Reading an antibody interface on a cupin, change by change

The target is a cupin from Microbacterium, or possibly one domain of it: MREYITTPGRGPRLHRHPYAETFVIHHGRALFTVGEEQVVGVGGQILVVPSLVTHRFEVLDGGTYEATHVHASDRFITEWLE

The starting binder is an antibody Fv, made of a VH and a VL chain: VH: EVQLVESGGGLIQPGGSLRLSCAASGLTLRNHFMSWVRQAPGKGLEWVSVISPLGSTFYADSVKGRFTISRDNSKNTLYLQMNSLRAEDTAVYYCARGALNLDSWGQGTLVTVSS VL: DIQMTQSPSSLSASVGDRVTITCQASQDIRNYLNWYQQKPGKAPKLLIYDASNLQTGVPSRFSGSGSGTDFTFTISSLQPEDIATYYCQQDLGLPLTFGQGTRLEIK

The site spans strands bearing Arg29, Gln38, Val40, Val42, Arg56, Glu58 and Val59, along with loops at Pro8 and Gly9 and from Leu60 to Gly62. Binder residues are marked VH or VL, and unmarked residues belong to the target. Numbering runs sequentially along each chain and follows no antibody scheme.

Every structure and binding outcome here comes from computation, and none from experiment. Each mutant is built on the working design, the best one so far, and compared with it.

What happens when VH Phe33, in CDR-H1, changes to Arg? Predicted affinity falls sharply. The Phe ring rests against Gly9, Val59 and Leu60, whereas the mutant cannot be placed on the target with confidence. A charged, flexible side chain is probably a poor substitute on this nonpolar patch, and Phe stays.

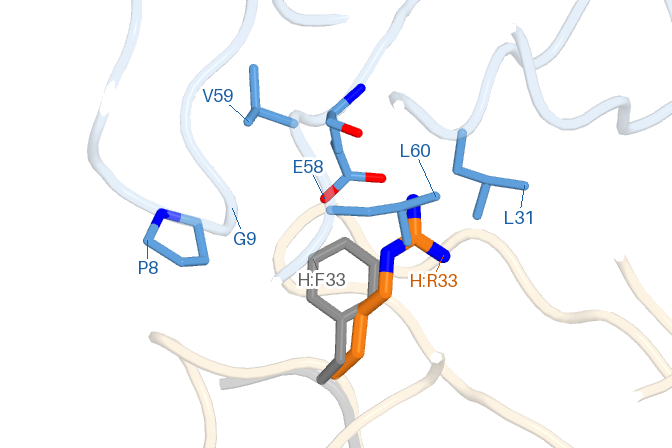
VH Phe33 to Arg, overlaid on the earlier pose near Gly9, Val59 and Leu60, with the old side chain gray, the new one orange and target residues blue. Only one of the repeated predictions is pictured each time, with dashes for its possible hydrogen bonds; some don't hold up in repeat predictions, and the text doesn't count them.

How does the design respond to VH Phe33 to Tyr together with VH Asn101 to Gln, in CDR-H3? The pair is predicted to be harmful. Tyr adds a hydroxyl to the ring, while Gln lengthens a side chain that only grazes Asp61 and Gly62. No reliable model of the complex emerges, so neither change can be singled out, and both are dropped.

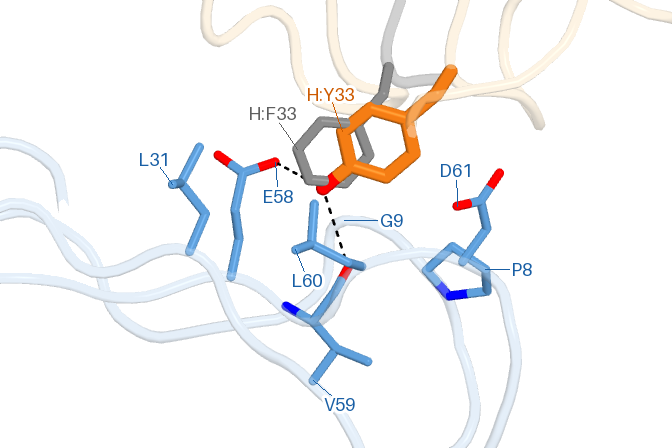
VH Phe33 to Tyr, shown with Pro8, Gly9, Val59 and Leu60.

What about VH Gly98 to Leu, in CDR-H3, combined with VL Leu92 to Val, in CDR-L3? This mutant brings a large fall in predicted affinity. In the working design, VH Gly98 lies at the edge of Asp61 and VL Leu92 leans on Val42. The mutant's position is uncertain. Added bulk might crowd CDR-H3, or the shorter Val might lose its reach, but the pair cannot separate these ideas. Neither change is kept.

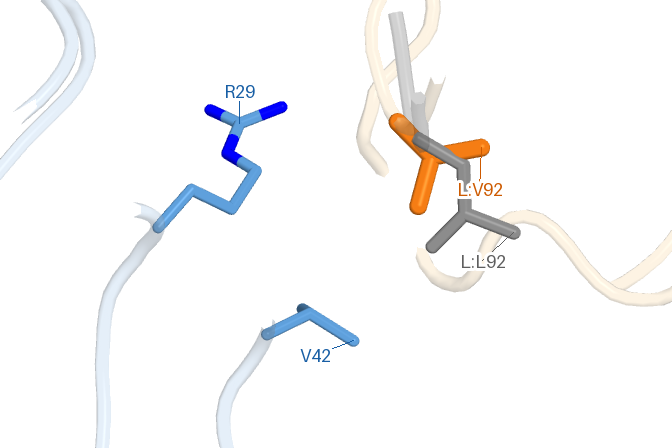
VL Leu92 to Val, overlaid on the earlier pose beside Arg29 and Val42.

How does another ring fare, with VH Phe33 to His? It is predicted to be very harmful. Again there is no trustworthy arrangement of binder and target. His is aromatic, but smaller and more polar than Phe, which suggests that Val59 and Leu60 need a broader nonpolar face. Phe remains.

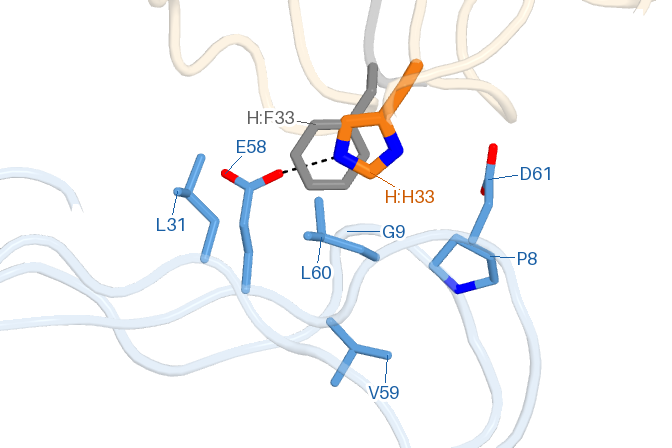
VH Phe33 to His, shown with Gly9, Val59 and Leu60.

What follows from VL Asp91 to Ala, in CDR-L3? Predicted affinity rises. Asp forms a salt bridge with Arg29 and also hydrogen bonds to it through the main chain. Ala gives up the bridge but keeps the main-chain bond, and the backbone of VH Asn101 gains a hydrogen bond to Asp61. Burying a charge means stripping away its water, so the bridge may cost more than it returns. The change joins the working design.

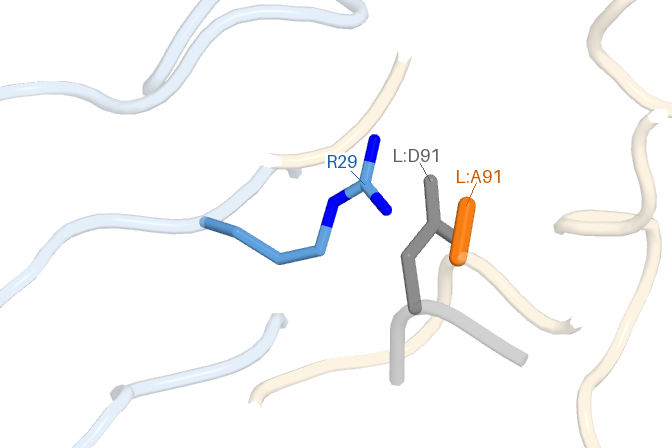
VL Asp91 to Ala, beside Arg29.

On this new background, what does VH Asn101 to Gln do alone? It is predicted to be harmless, with no real gain. Both residues bond to Asp61 through the backbone, which presumably explains why a slightly longer amide side chain matters little. The working design keeps Asn.

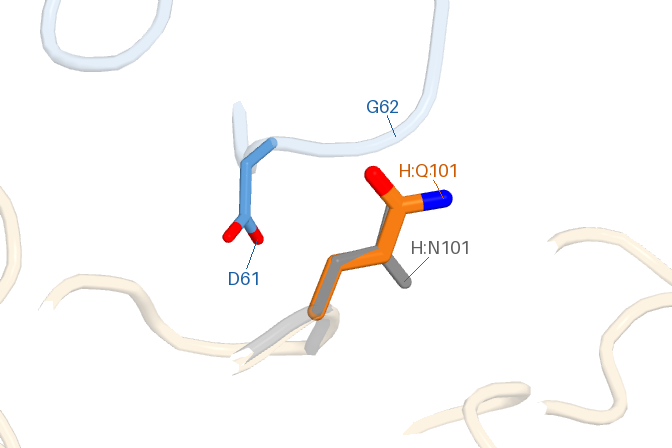
VH Asn101 to Gln, near Asp61 and Gly62.

What is the effect of VH Leu54 to Ser, in CDR-H2? The change is predicted to be helpful. Leu lies against Arg56 and Glu58 and bonds to them only through its backbone. Ser hydrogen bonds to both with its hydroxyl and retains the backbone bond to Glu58, although VH Ser56 loses its bond to Arg56. A small polar group seems to suit this charged pair better than a hydrocarbon does. Ser is carried forward.

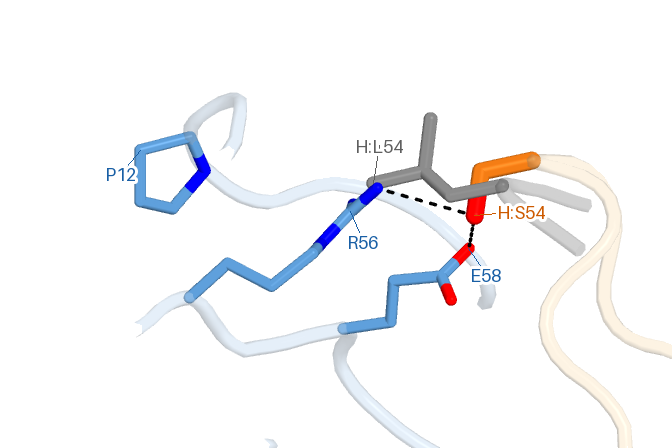
VH Leu54 to Ser, shown with Pro12, Arg56 and Glu58.

Moving to CDR-L2, what comes of VL Asp50 to Arg? Predicted affinity falls. Asp makes only glancing contact with Arg29 and Gly62, and Arg retains just the touch on Gly62. Such slight contacts explain little, though a positive charge near Arg29 could be repelled. Asp stays.

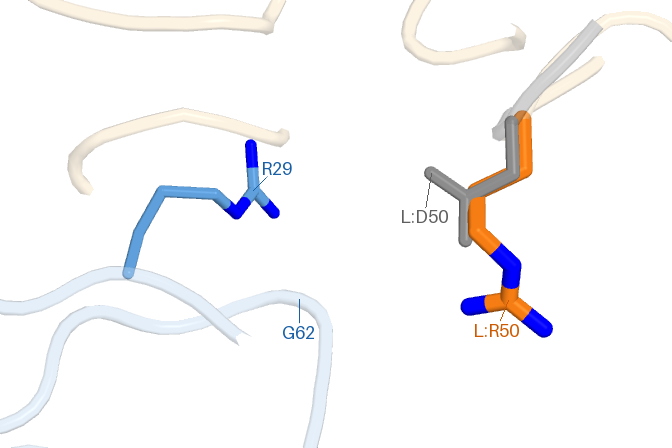
VL Asp50 to Arg, near Arg29 and Gly62.

How does VH Leu100 to Tyr, in CDR-H3, turn out? The predicted harm is large. Leu nestles against Arg29 and Leu60 while its backbone bonds to Asp61. With Tyr, the complex can no longer be modelled with confidence. The longer, rigid ring may not fit the space that a branched aliphatic side chain fills, so Leu is retained.

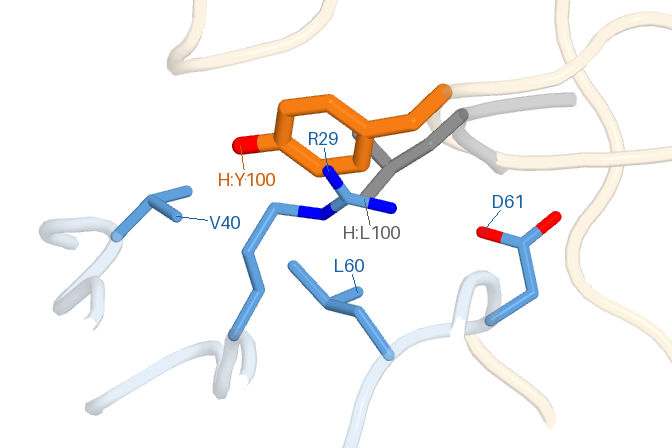
VH Leu100 to Tyr, among Arg29, Val40, Leu60 and Asp61.

What if the same loop takes both VH Gly98 to Arg and VH Asn101 to Arg? Together they are predicted to be harmful. VH Arg98 does press against Asp61 and form a salt bridge with it, and VL Tyr32 gains contact with Val42. However, VH Arg101 has no lasting contact, the backbone bonds to Asp61 from VH positions 99 and 101 disappear, and VH Phe33 pulls away from Pro8 and Gly9. The gains apparently cannot pay for these losses. Neither Arg can be blamed alone, and both are discarded.

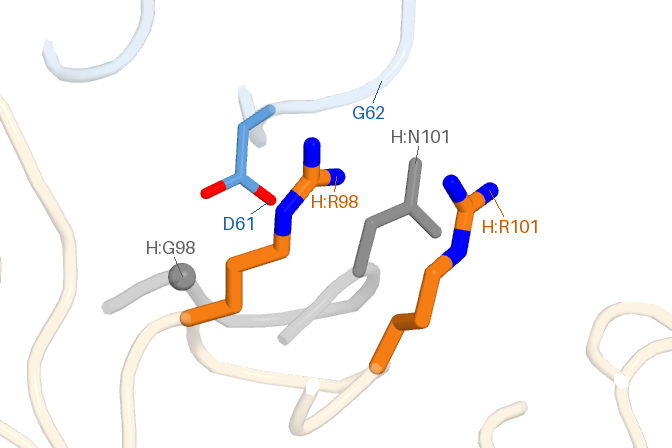
VH Gly98 to Arg and VH Asn101 to Arg, beside Asp61 and Gly62.

What results from pairing VH Phe33 to Ile with VL Tyr32 to Ser, in CDR-L1? Predicted affinity falls steeply. The pair removes the ring covering Pro8, Gly9, Val59 and Leu60 as well as the ring lying against Arg29, and the binder has no dependable placement. Lost packing is a plausible cause, but the share of each change is unknown. Both rings stay.

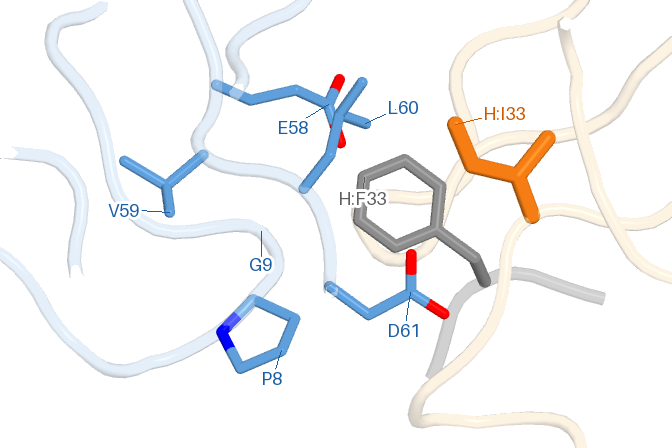
VH Phe33 to Ile, shown with Pro8, Gly9, Val59 and Leu60.

And VH Phe33 to Tyr by itself? The change is predicted to be harmless, leaving the design about level. Tyr still packs against Pro8, Val59 and Leu60, and it trades the Gly9 contact for a hydrogen bond to the backbone of Val59. The six-membered ring thus seems to be what counts. Both halves of the earlier Tyr and Gln pair are tolerated singly on later designs, so that loss may reflect the combination or the older background. The working design keeps Phe.

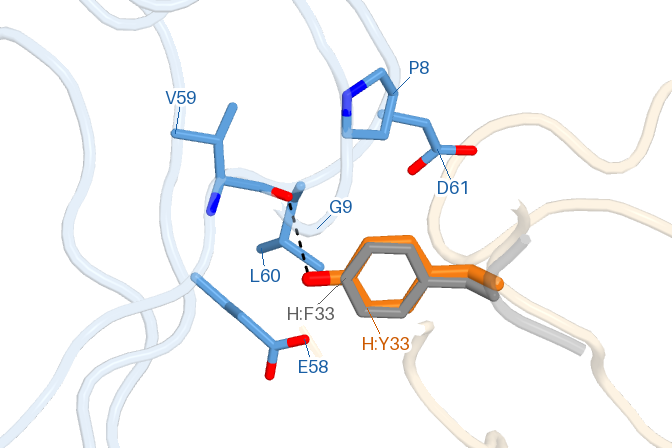
VH Phe33 to Tyr, shown with Pro8, Gly9, Val59 and Leu60.

What do VH Phe58 to Leu, in CDR-H2, and VL Arg30 to Gln, in CDR-L1, do together? They are predicted to be helpful. Leu packs against Leu31 and Gln38 as Phe does, and Gln takes over the hydrogen bond from Arg to the backbone of Gly43. VH Thr57 loses a backbone bond to Gln38. These contacts do not account for the gain, and neither change can claim it alone. Both enter the working design.

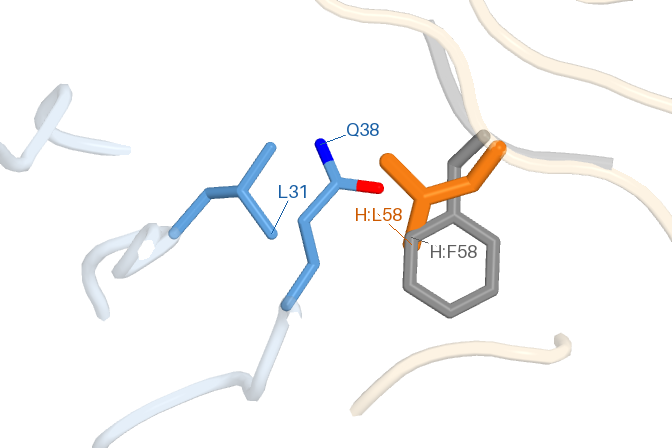
VH Phe58 to Leu, beside Leu31 and Gln38.

What does VL Tyr32 to Asp do? Predicted affinity falls by a wide margin. Asp replaces the ring's packing against Arg29 with a salt bridge, and VL Gln30 loses its bond to Gly43. An aromatic face can cover the long, flat side chain of an arginine, and that cover appears to be worth more here than an opposite charge. This reading also fits the earlier mutant with Ser at this position. Tyr stays.

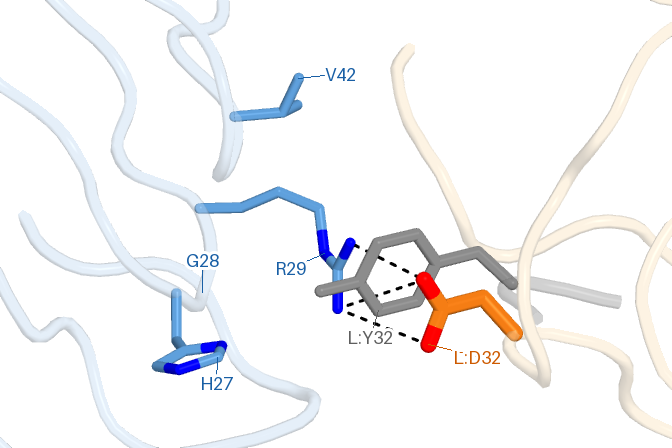
VL Tyr32 to Asp, shown with His27, Gly28, Arg29 and Val42.

What is the outcome of VH Ala99 to Tyr, in CDR-H3? It is predicted to be harmful. Tyr keeps the backbone bond to Asp61 and adds packing against Leu60. VH Phe33 also picks up Glu58 and Asp61, and VL Tyr32 reaches Val42. The added contacts leave the loss unexplained, a reminder that touching more of the target need not make a better design. Ala is kept.

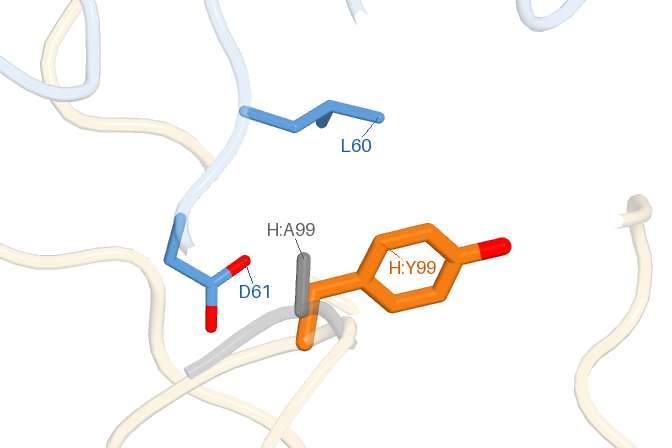
VH Ala99 to Tyr, beside Leu60 and Asp61.

The best design overall carries VH Leu54 to Ser, VH Phe58 to Leu, VL Arg30 to Gln and VL Asp91 to Ala. Its interface is modelled with confidence, and its predicted affinity is far above that of the start.

Its sequence is: VH: EVQLVESGGGLIQPGGSLRLSCAASGLTLRNHFMSWVRQAPGKGLEWVSVISPSGSTLYADSVKGRFTISRDNSKNTLYLQMNSLRAEDTAVYYCARGALNLDSWGQGTLVTVSS VL: DIQMTQSPSSLSASVGDRVTITCQASQDIQNYLNWYQQKPGKAPKLLIYDASNLQTGVPSRFSGSGSGTDFTFTISSLQPEDIATYYCQQALGLPLTFGQGTRLEIK

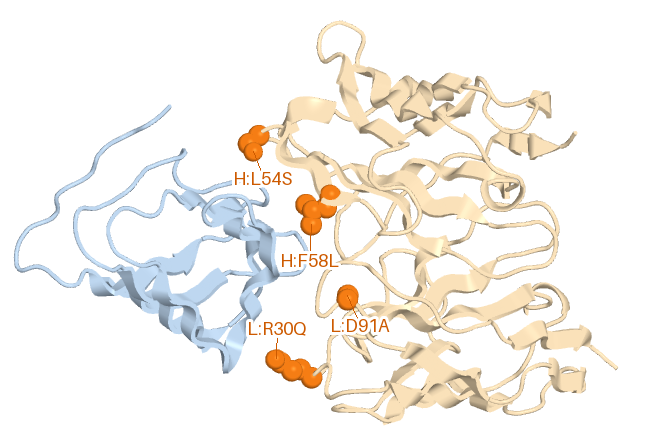
The final complex, with the target pale blue, the binder pale orange and side chains that differ from the start as orange spheres.

For this target, the predictions favor Phe or Tyr at VH 33 over Val59 and Leu60, Leu at VH 100 against Arg29 and Leu60, and Tyr at VL 32 on Arg29, with Ala in place of an acid at VL 91. Around Arg56 and Glu58 they favor small hydroxyl side chains, as in the serines at VH 52, 54 and 56. Asp61 is held by the backbone of VH 99 to 101, with Ala preferred to Tyr at VH 99 and either Asn or Gln at VH 101. Leu at VH 58 and Gln at VL 30 are favored as a pair, while the leucines at VL 92 and 94 cover Val42 and Val40.

The predictions argue against Arg or His at VH 33, Arg at VL 50 and extra bulk in CDR-H3. They also discourage chasing salt bridges to Arg29 or Asp61 at the expense of packing and backbone hydrogen bonds.